The target is a putative DNA-binding HNH endonuclease from Perisivirus Pr, or possibly one domain of it. The binder is a 113-residue nanobody, and both chains are numbered sequentially.

Target sequence: MDYDCISKLIKYSPESGKLFWVKRDDVCKSWNTRYAGKEAFTATLNGYKYGKILGKNYYAHRIAWLIMNGEFADEIDHIDGNRSNNIYNNLRSVSHQNNMKKYNYAVKQ

Starting binder: DVQLQASGGGSVQAGGSLRLSCVASQNIVSKYVMGWYRQVPGSQRERVALINPQVIDYAGSVEGRFTISRDNAKNSIYLQMNNLKPEDSAVYYCRATRGTAYWGQGTQVTVSS

Co-folded model of the target and the binder:
């Protein structure tokens, strides 16, 4: 599932670290009454916020990164060590392999 | 494929201003995650500013001094850089992303003391 799909379903607040369900025209009114505008990804797994989008599980920090950057990161670190704090300035992409791939890609382009 | 053309770099004294422009080859600016990044030799590219359909975001080091904007009719984004400091000297790159990232060629900004 990519940026185009997810960004139409989820809104991210980088200042609060929260994700919210977006109002949808492709669902019944009762779904929108129950979920639209309300916080998504409120469940936790091993301290990480997580949830489902169209039957598939995601960590909240990966969705937040995707919405802000337009692509998934390989790994995301929580700078303050609090796995539930998804304020954007608390997230950083960390990867030796990802850094190597970006360098090689940029050089060839 | 998307091509990005960045311009507006140059040399300026500390405290001065510059405006960077990035023109995309396709009508994408309203739908893509658009951004400015900068890089000094020997370092990784760092985020400066992002603009997407949901939010505008700045790196802490430039907040209050830099402003990202877009003009959908011209398929362009801009970076207004005010109160420039020597540490802002870098090659500035524009980026467009919608699942796949596209990079401009970069424009040099040099800020003298």
């Amino acid at each position: 599932m990519d940026y185009d799909c997810i960004s139409k379903l989820i809104k991210y607040s980088p200042e609060s670290g929260k994700l919210f369900w977006v109002k949808r025209d492709d669902v019944c009114k009762s779904w929108n009454t129950r979920y639209a505008g309300k916080e998504a990804f409120t469940a936790t797994l091993n301290g990480y916020k997580y949830g489902k989008i169209l039957g598939k599980n995601y960590y909240a920090h990966r969705i937040a990164w995707l919405i802000m950057n337009g692509e998934f990161a390989d790994e995301i670190d929580h700078i303050d060590g609090n796995r539930s704090n998804n304020i954007y300035n608390n997230l950083r992409s960390v990867s030796h392999q990802n850094n190597m791939k970006k360098y090689n890609y940029a050089v060839k382009q | 494929d998307v091509q990005l053309q960045a311009s507006g770099g140059g040399s300026v004294q500390a405290g001065g201003s510059l405006r960077l422009s990035c023109v995309a080859s396709q009508n994408i600016v309203s739908k893509y995650v658009m951004g400015w990044y900068r890089q000094v030799p020997g370092s990784q590219r760092e985020r400066v500013a992002l603009i997407n359909p949901q939010v505008i975001d700045y790196a802490g080091s430039v907040e209050g001094r830099f402003t990202i904007s877009r003009d959908n009719a011209k398929n362009s984004i801009y970076l207004q850089m005010n109160n420039l400091k020597p540490e802002d000297s870098a090659v500035y790159y524009c980026r467009a992303t919608r699942g796949t990232a596209y990079w401009g060629q970069g424009t040099q900004v040099t800020v003298s003391s």

The target's site brings together its N-terminal region, from Asp2 to Pro14, a helix end and loop spanning Leu66 to Glu71, and Tyr88. All structures here are computer models, and every effect on binding is a prediction, not a measurement. Each mutant edits the running best, initially the starting binder, and is compared with it.

## Mutant 1: positions 50 and 98

Would Leu50 to Phe, with Arg98 to Val, strengthen the predicted grip?

Result: No, the modelled grip weakens. Leu50, in the binder's CDR2 loop, rests on the target's Met68, while Arg98, in CDR3, forms a salt bridge with the target's Asp4. The edits add bulk and remove a charge, but the mutant has no reliable pose to explain the loss.

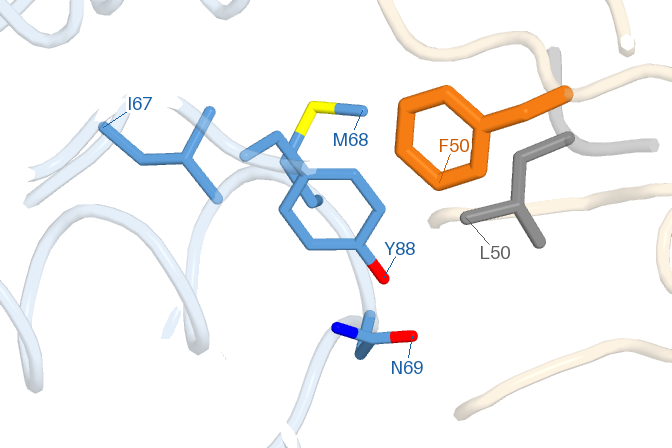
Leu50 to Phe near the target's Met68 and Tyr88, with the old side chain gray, the new one orange and target residues blue. Throughout, dashed lines are the polar contacts of just the one model drawn; the text counts only contacts that most of the models share.

## Mutant 2: position 98

Is Arg98 to Tyr, alone, predicted to be favourable?

Result: No, it is computed to be highly unfavourable. Tyrosine cannot form the salt bridge to the target's Asp4, and its rigid ring may fit poorly here. The model cannot place this mutant with confidence, so the cause is uncertain.

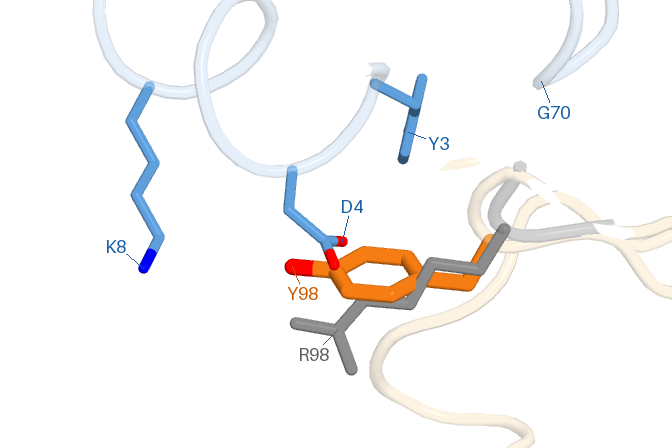
Arg98 to Tyr, laid onto the earlier pose, near the target's Tyr3 and Asp4.

## Mutant 3: positions 53 and 100

Is predicted binding preserved with Pro53 to Ser and Thr100 to Arg?

Result: Preserved and improved, in the model. In CDR2, proline only grazes the target's Tyr3, whereas serine hydrogen bonds to it. Binder Leu50 and Gln54 also gain packing on the target's Tyr88 and Ile67, respectively. Position 100, in CDR3, makes no lasting contact either way. The new bond is a plausible cause, though neither edit is tested alone. Both enter the running best.

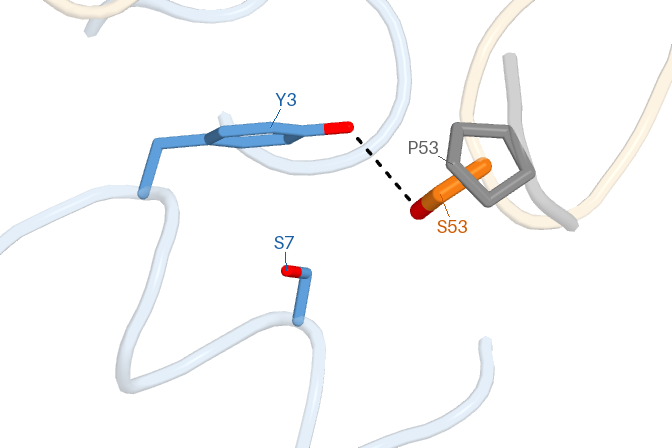
Pro53 to Ser beside the target's Tyr3 and Ser7.

## Mutant 4: positions 57 and 99

Would Asp57 to Phe plus Gly99 to Arg be a predicted gain or loss?

Result: A predicted loss. In CDR2, Phe57 keeps the aspartate's contacts with the target's Met68 and Tyr88 and adds Pro14. In CDR3, Arg99 gains a salt bridge to the target's Asp2 but loses glycine's backbone hydrogen bond to the target's Gly70. That trade may be costly, though either edit could be responsible.

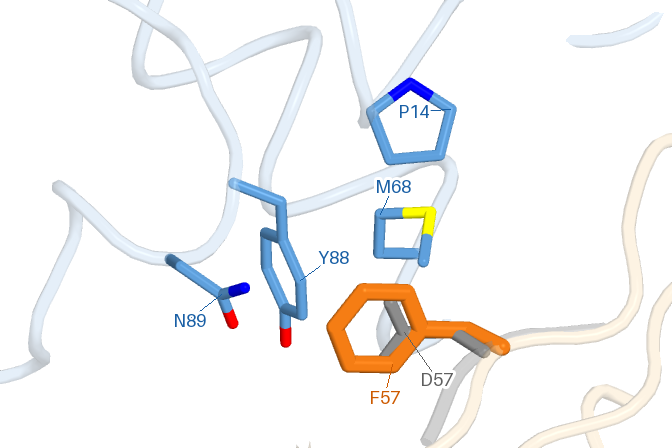
Asp57 to Phe among the target's Pro14, Met68 and Tyr88.

## Mutant 5: positions 97 and 101

How should Thr97 to Val with Ala101 to Gly rank against the running best?

Result: About level in predicted binding. Both positions are in CDR3. Valine has nearly threonine's shape and lies against the same target residues, Asn69, Gly70 and Glu71. Alanine and glycine both merely brush the target's Glu71. Neither edit is kept from this mutant.

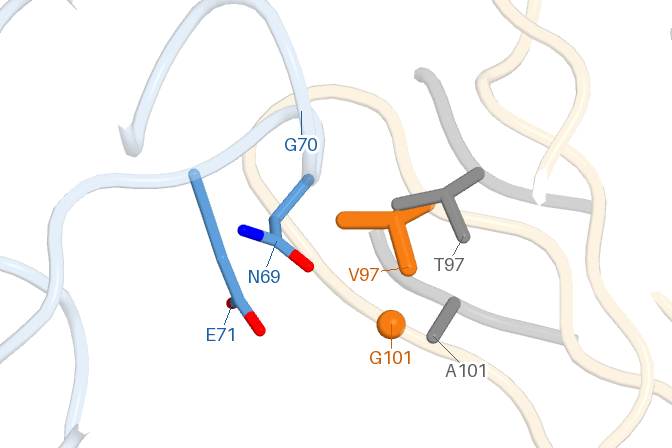
Thr97 to Val and Ala101 to Gly by the target's Asn69, Gly70 and Glu71.

## Mutant 6: positions 57 and 97

Does Asp57 to Met, with Thr97 to Val, damage modelled binding?

Result: It doesn't; predicted binding improves. Met57 meets the target's Met68 and Tyr88 as aspartate did, but a flexible, nonpolar chain probably suits them better than a charge. Val97 stays on the target's Gly70 and Glu71, though not Asn69 in this model. The binder's Lys31 and Val33 gain packing on the target's Asp4 and Met68, while framework Arg47 trades contacts with the target's Tyr88 and Asn89 for a hydrogen bond to Asn69. The edits share the credit, and both join the running best.

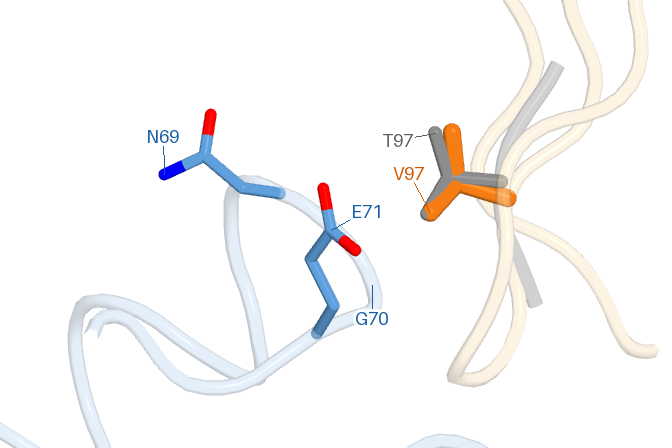
Thr97 to Val against the target's Asn69, Gly70 and Glu71.

## Mutant 7: position 101

Would Ala101 to Gly, alone, strengthen the predicted grip?

Result: Yes, modelled binding strengthens. Neither residue holds a steady contact with the target, and the binder's Arg95 actually loses its salt bridge to the target's Glu71, so contacts do not explain the gain. Glycine may let CDR3 settle differently, although the pairing in mutant 5 showed no benefit. The edit is carried forward.

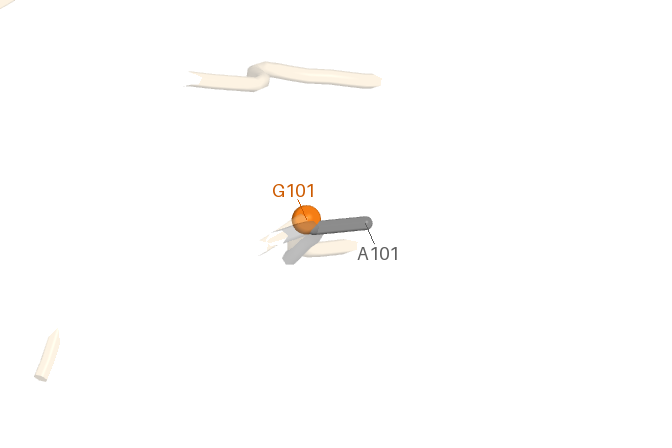
Ala101 to Gly, with no target residue close enough to draw.

## Mutant 8: position 54

Is Gln54 to Asp a favourable change in the model?

Result: No, it is predicted to be very unfavourable. Gln54, in CDR2, hydrogen bonds to the backbone of the target's Ser7, Ile10 and Tyr12 and leans on Lys11. Its amide can both donate and accept hydrogen bonds, whereas the shorter, charged aspartate only accepts. It probably cannot rebuild that network, though no dependable pose emerges to check.

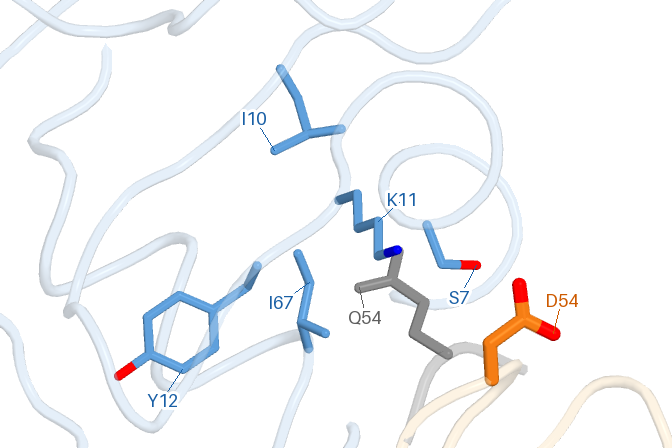
Gln54 to Asp, laid onto the earlier pose, near the target's Ser7, Ile10 and Tyr12.

## Mutant 9: positions 33 and 98

Does predicted binding survive Val33 to Ile and Arg98 to Pro?

Result: No, computed binding is greatly reduced. Val33, in CDR1, nestles against the target's Tyr3, Met68, Asn69 and Gly70, and Arg98 now forms salt bridges with the target's Asp2 and Asp4. Isoleucine may crowd the first spot, while proline removes the charge and constrains CDR3. The pose is too uncertain to say which matters.

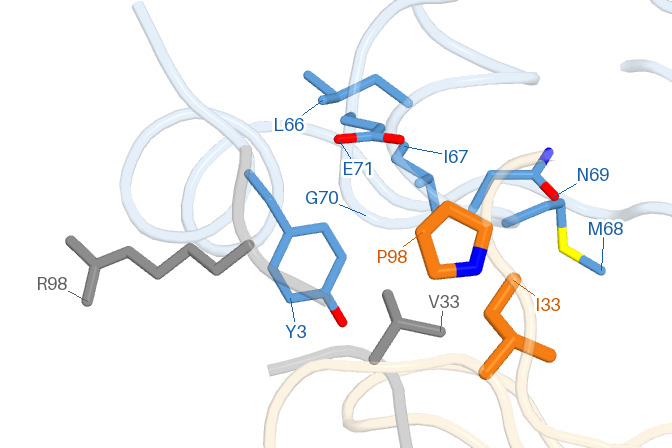
Val33 to Ile and Arg98 to Pro, with the target's Tyr3 and Leu66 through Glu71.

## Mutant 10: positions 31 and 54

Would Lys31 to His with Gln54 to Tyr be a gain or a loss in the model?

Result: A large predicted loss. In CDR1, His31 gives up lysine's contact with the target's Asp4. Tyr54 loses all of glutamine's bonds to the target backbone and lies against the target's Ile67 and Met68 as the binder shifts. The lost network is a likely cause, but His31 may contribute.

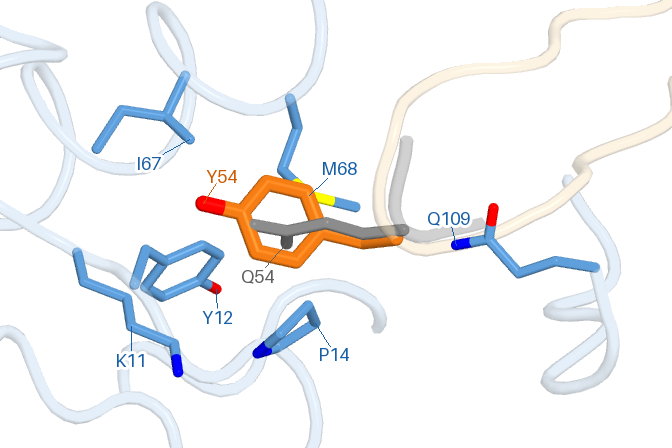
Gln54 to Tyr, with the old binder laid onto the new pose, near the target's Tyr12, Ile67 and Met68.

## Mutant 11: position 33

Where should Val33 to Leu rank against the running best?

Result: Far below it in predicted binding. Of valine's four target neighbours, leucine keeps only Met68. The pose shifts, and the binder's Arg47 loses its hydrogen bonds to the target's Asn69 and Tyr88. Both side chains are nonpolar, so the trouble is probably size and shape.

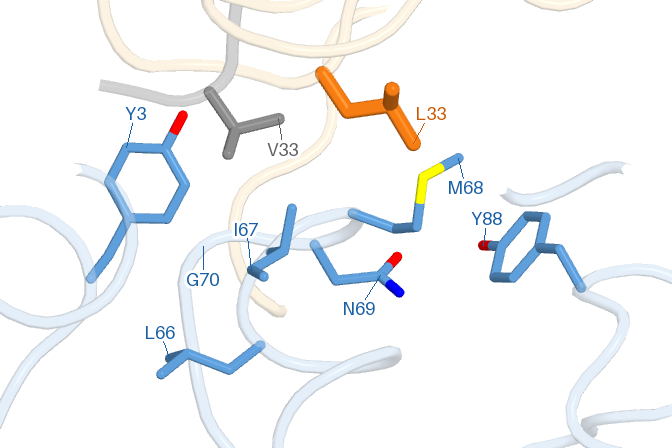
Val33 to Leu near the target's Tyr3, Met68, Asn69 and Gly70.

## Mutant 12: positions 33 and 55

Do Val33 to Ile and Val55 to Ala harm modelled binding?

Result: They do; predicted binding suffers badly. Isoleucine again enlarges position 33, while alanine trims a CDR2 side chain that covers the target's Pro14 and Met68. Crowding at one spot or a gap at the other could be responsible, but the model settles on no trustworthy pose.

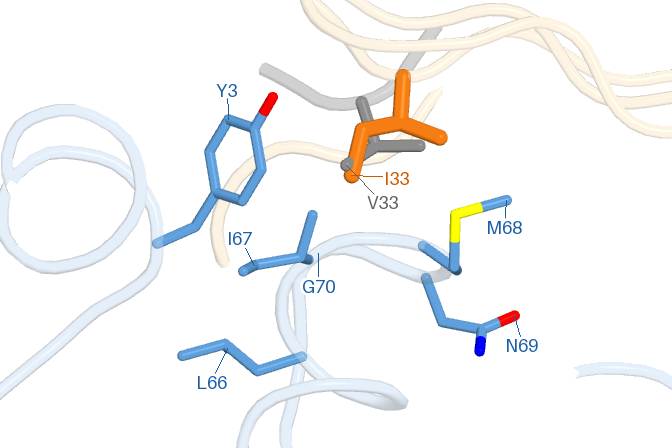
Val33 to Ile near the target's Tyr3 and Leu66 through Gly70.

## Mutant 13: positions 55 and 98

Would Val55 to Ile plus Arg98 to His tighten the predicted grip?

Result: No, the modelled grip is much weaker. Ile55 keeps valine's contacts with the target's Pro14 and Met68. His98 sits against the target's Tyr3 and Asp4 without either of arginine's salt bridges, and binder Lys31 also leaves that aspartate. A mostly neutral ring may suit this acidic patch poorly, though Ile55 cannot be cleared.

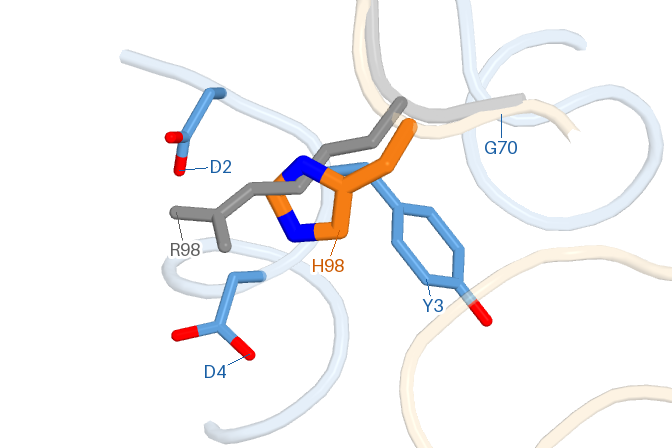
Arg98 to His beside the target's Asp2, Tyr3 and Asp4.

## Mutant 14: position 97

Does the model find Val97 to Lys favourable?

Result: No, it is predicted to be strongly unfavourable. Valine lies along the target's Asn69, Gly70 and Glu71, whereas lysine touches only Asn69 and forms no salt bridge with the glutamate. The binder's Val33 also loses the target's Gly70, suggesting that the longer chain disrupts a close fit.

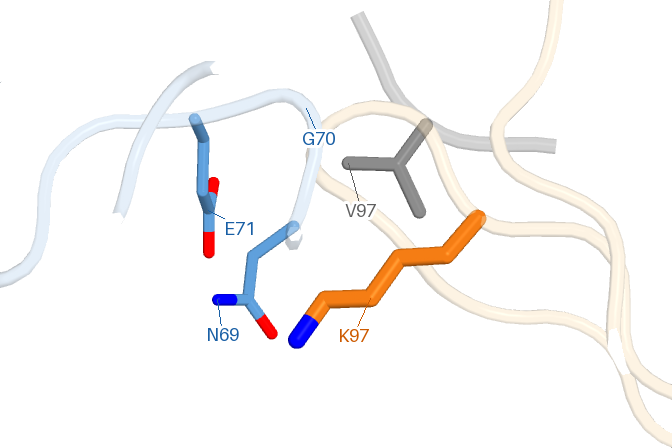
Val97 to Lys by the target's Asn69, Gly70 and Glu71.

## Mutant 15: positions 57 and 98

Is predicted binding preserved with Met57 to Leu and Arg98 to Ser?

Result: Yes, essentially preserved in the model. Leu57 holds the target's Met68 and Tyr88 but loses methionine's contact with Pro14. Ser98 gives up both salt bridges and only skims the target, while binder Arg47 gains a hydrogen bond to the backbone of the target's Met68. The salt bridges therefore look dispensable here. Small, polar serine may fit where rings do not, or Leu57 may offset a cost. The running best is unchanged.

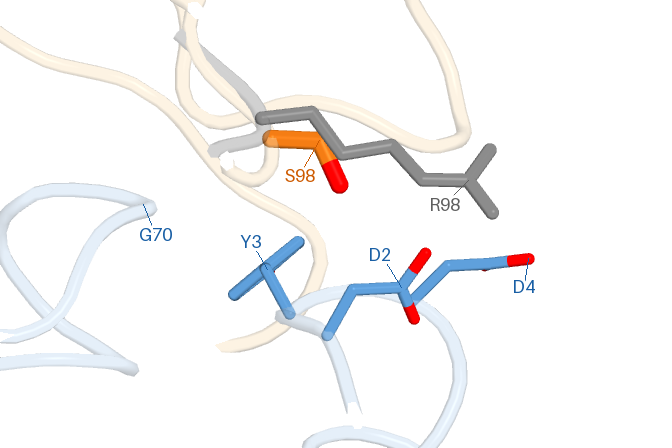
Arg98 to Ser near the target's Asp2, Tyr3 and Asp4.

## Mutant 16: position 99

Would Gly99 to Asn be a computed gain or loss?

Result: A computed loss. Asparagine keeps the backbone bond to the target's Gly70 and adds hydrogen bonds to Asp2 and the Tyr3 backbone. However, binder Ser53 loses its bonds to that tyrosine, and binder Lys31 leaves the target's Asp4. A side chain here seems to gain local contacts at the expense of others.

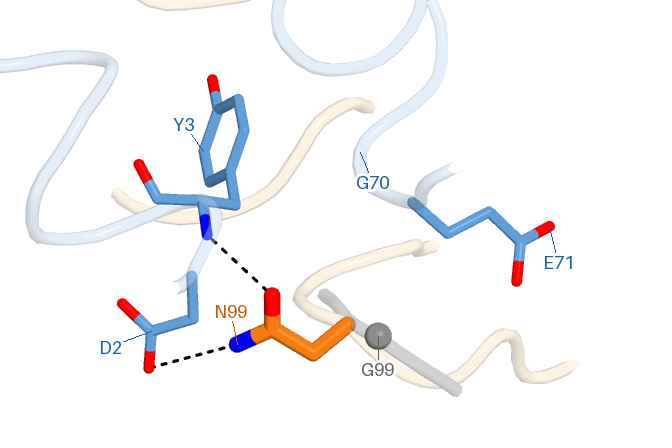
Gly99 to Asn among the target's Asp2, Tyr3 and Gly70.

## Mutant 17: position 54

How should Gln54 to Met rank against the running best?

Result: Far below it, by prediction. Methionine is about as long as glutamine but lacks its amide. The bonds to the target's Ser7, Ile10 and Tyr12 backbone vanish, leaving glancing contacts in a shifted pose. Length alone appears insufficient here.

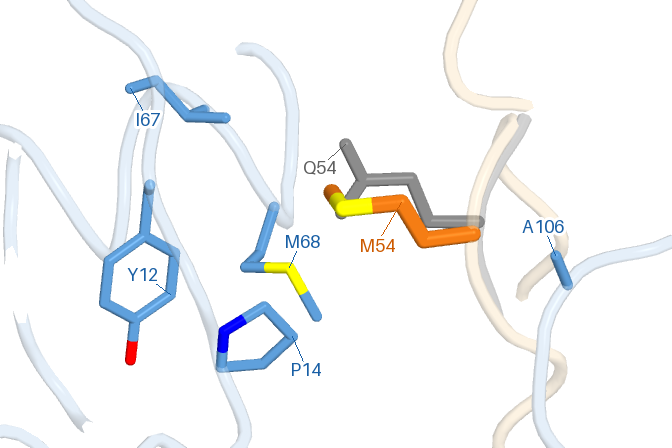
Gln54 to Met, with the old binder laid onto the new pose, near the target's Tyr12, Pro14 and Ile67.

## Mutant 18: position 97

Does Val97 to Ile damage predicted binding?

Result: It does; modelled binding suffers greatly. Like lysine, isoleucine keeps only the target's Asn69, and the binder's Val33 loses the target's Tyr3 and Gly70. Since isoleucine is uncharged and just one carbon larger than valine, limited space is the likely explanation.

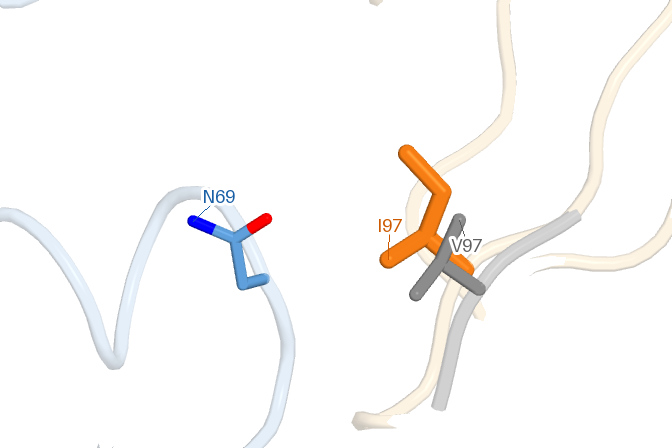
Val97 to Ile, with the old binder laid onto the new pose, beside the target's Asn69.

## What the target wants

The overall best is mutant 7, which carries Pro53 to Ser, Asp57 to Met, Thr97 to Val, Thr100 to Arg and Ala101 to Gly. It is predicted to bind far better than the start, with moderate confidence in the modelled interface.

Final binder: DVQLQASGGGSVQAGGSLRLSCVASQNIVSKYVMGWYRQVPGSQRERVALINSQVIMYAGSVEGRFTISRDNAKNSIYLQMNNLKPEDSAVYYCRAVRGRGYWGQGTQVTVSS

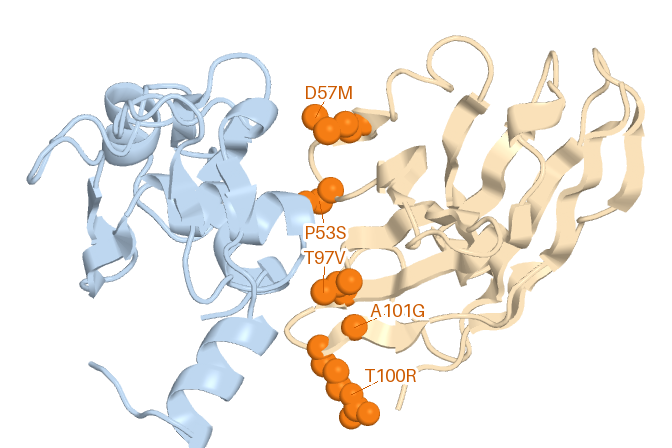
The final complex, with the target pale blue, the binder pale orange and side chains that differ from the start as orange spheres.

The predictions favor glutamine at binder position 54, whose amide bonds to the target's backbone, and compact valines at 33 and 97 against the target's turn around Gly70. They favor nonpolar cover for the target's Met68 from Leu50, Val55 and methionine or perhaps leucine at 57. Ser53, which bonds to the target's Tyr3, and the peripheral Arg100 are supported only as a pair.

In the binder's CDR3, the models prefer glycine at 99 and, in this background, at 101. Arg98 suits the target's Asp2 and Asp4, though serine is tolerated alongside Leu57. The predictions argue against replacing Gln54, enlarging 33 or 97, putting a ring at 98, or adding a side chain at 99, even one that makes new contacts.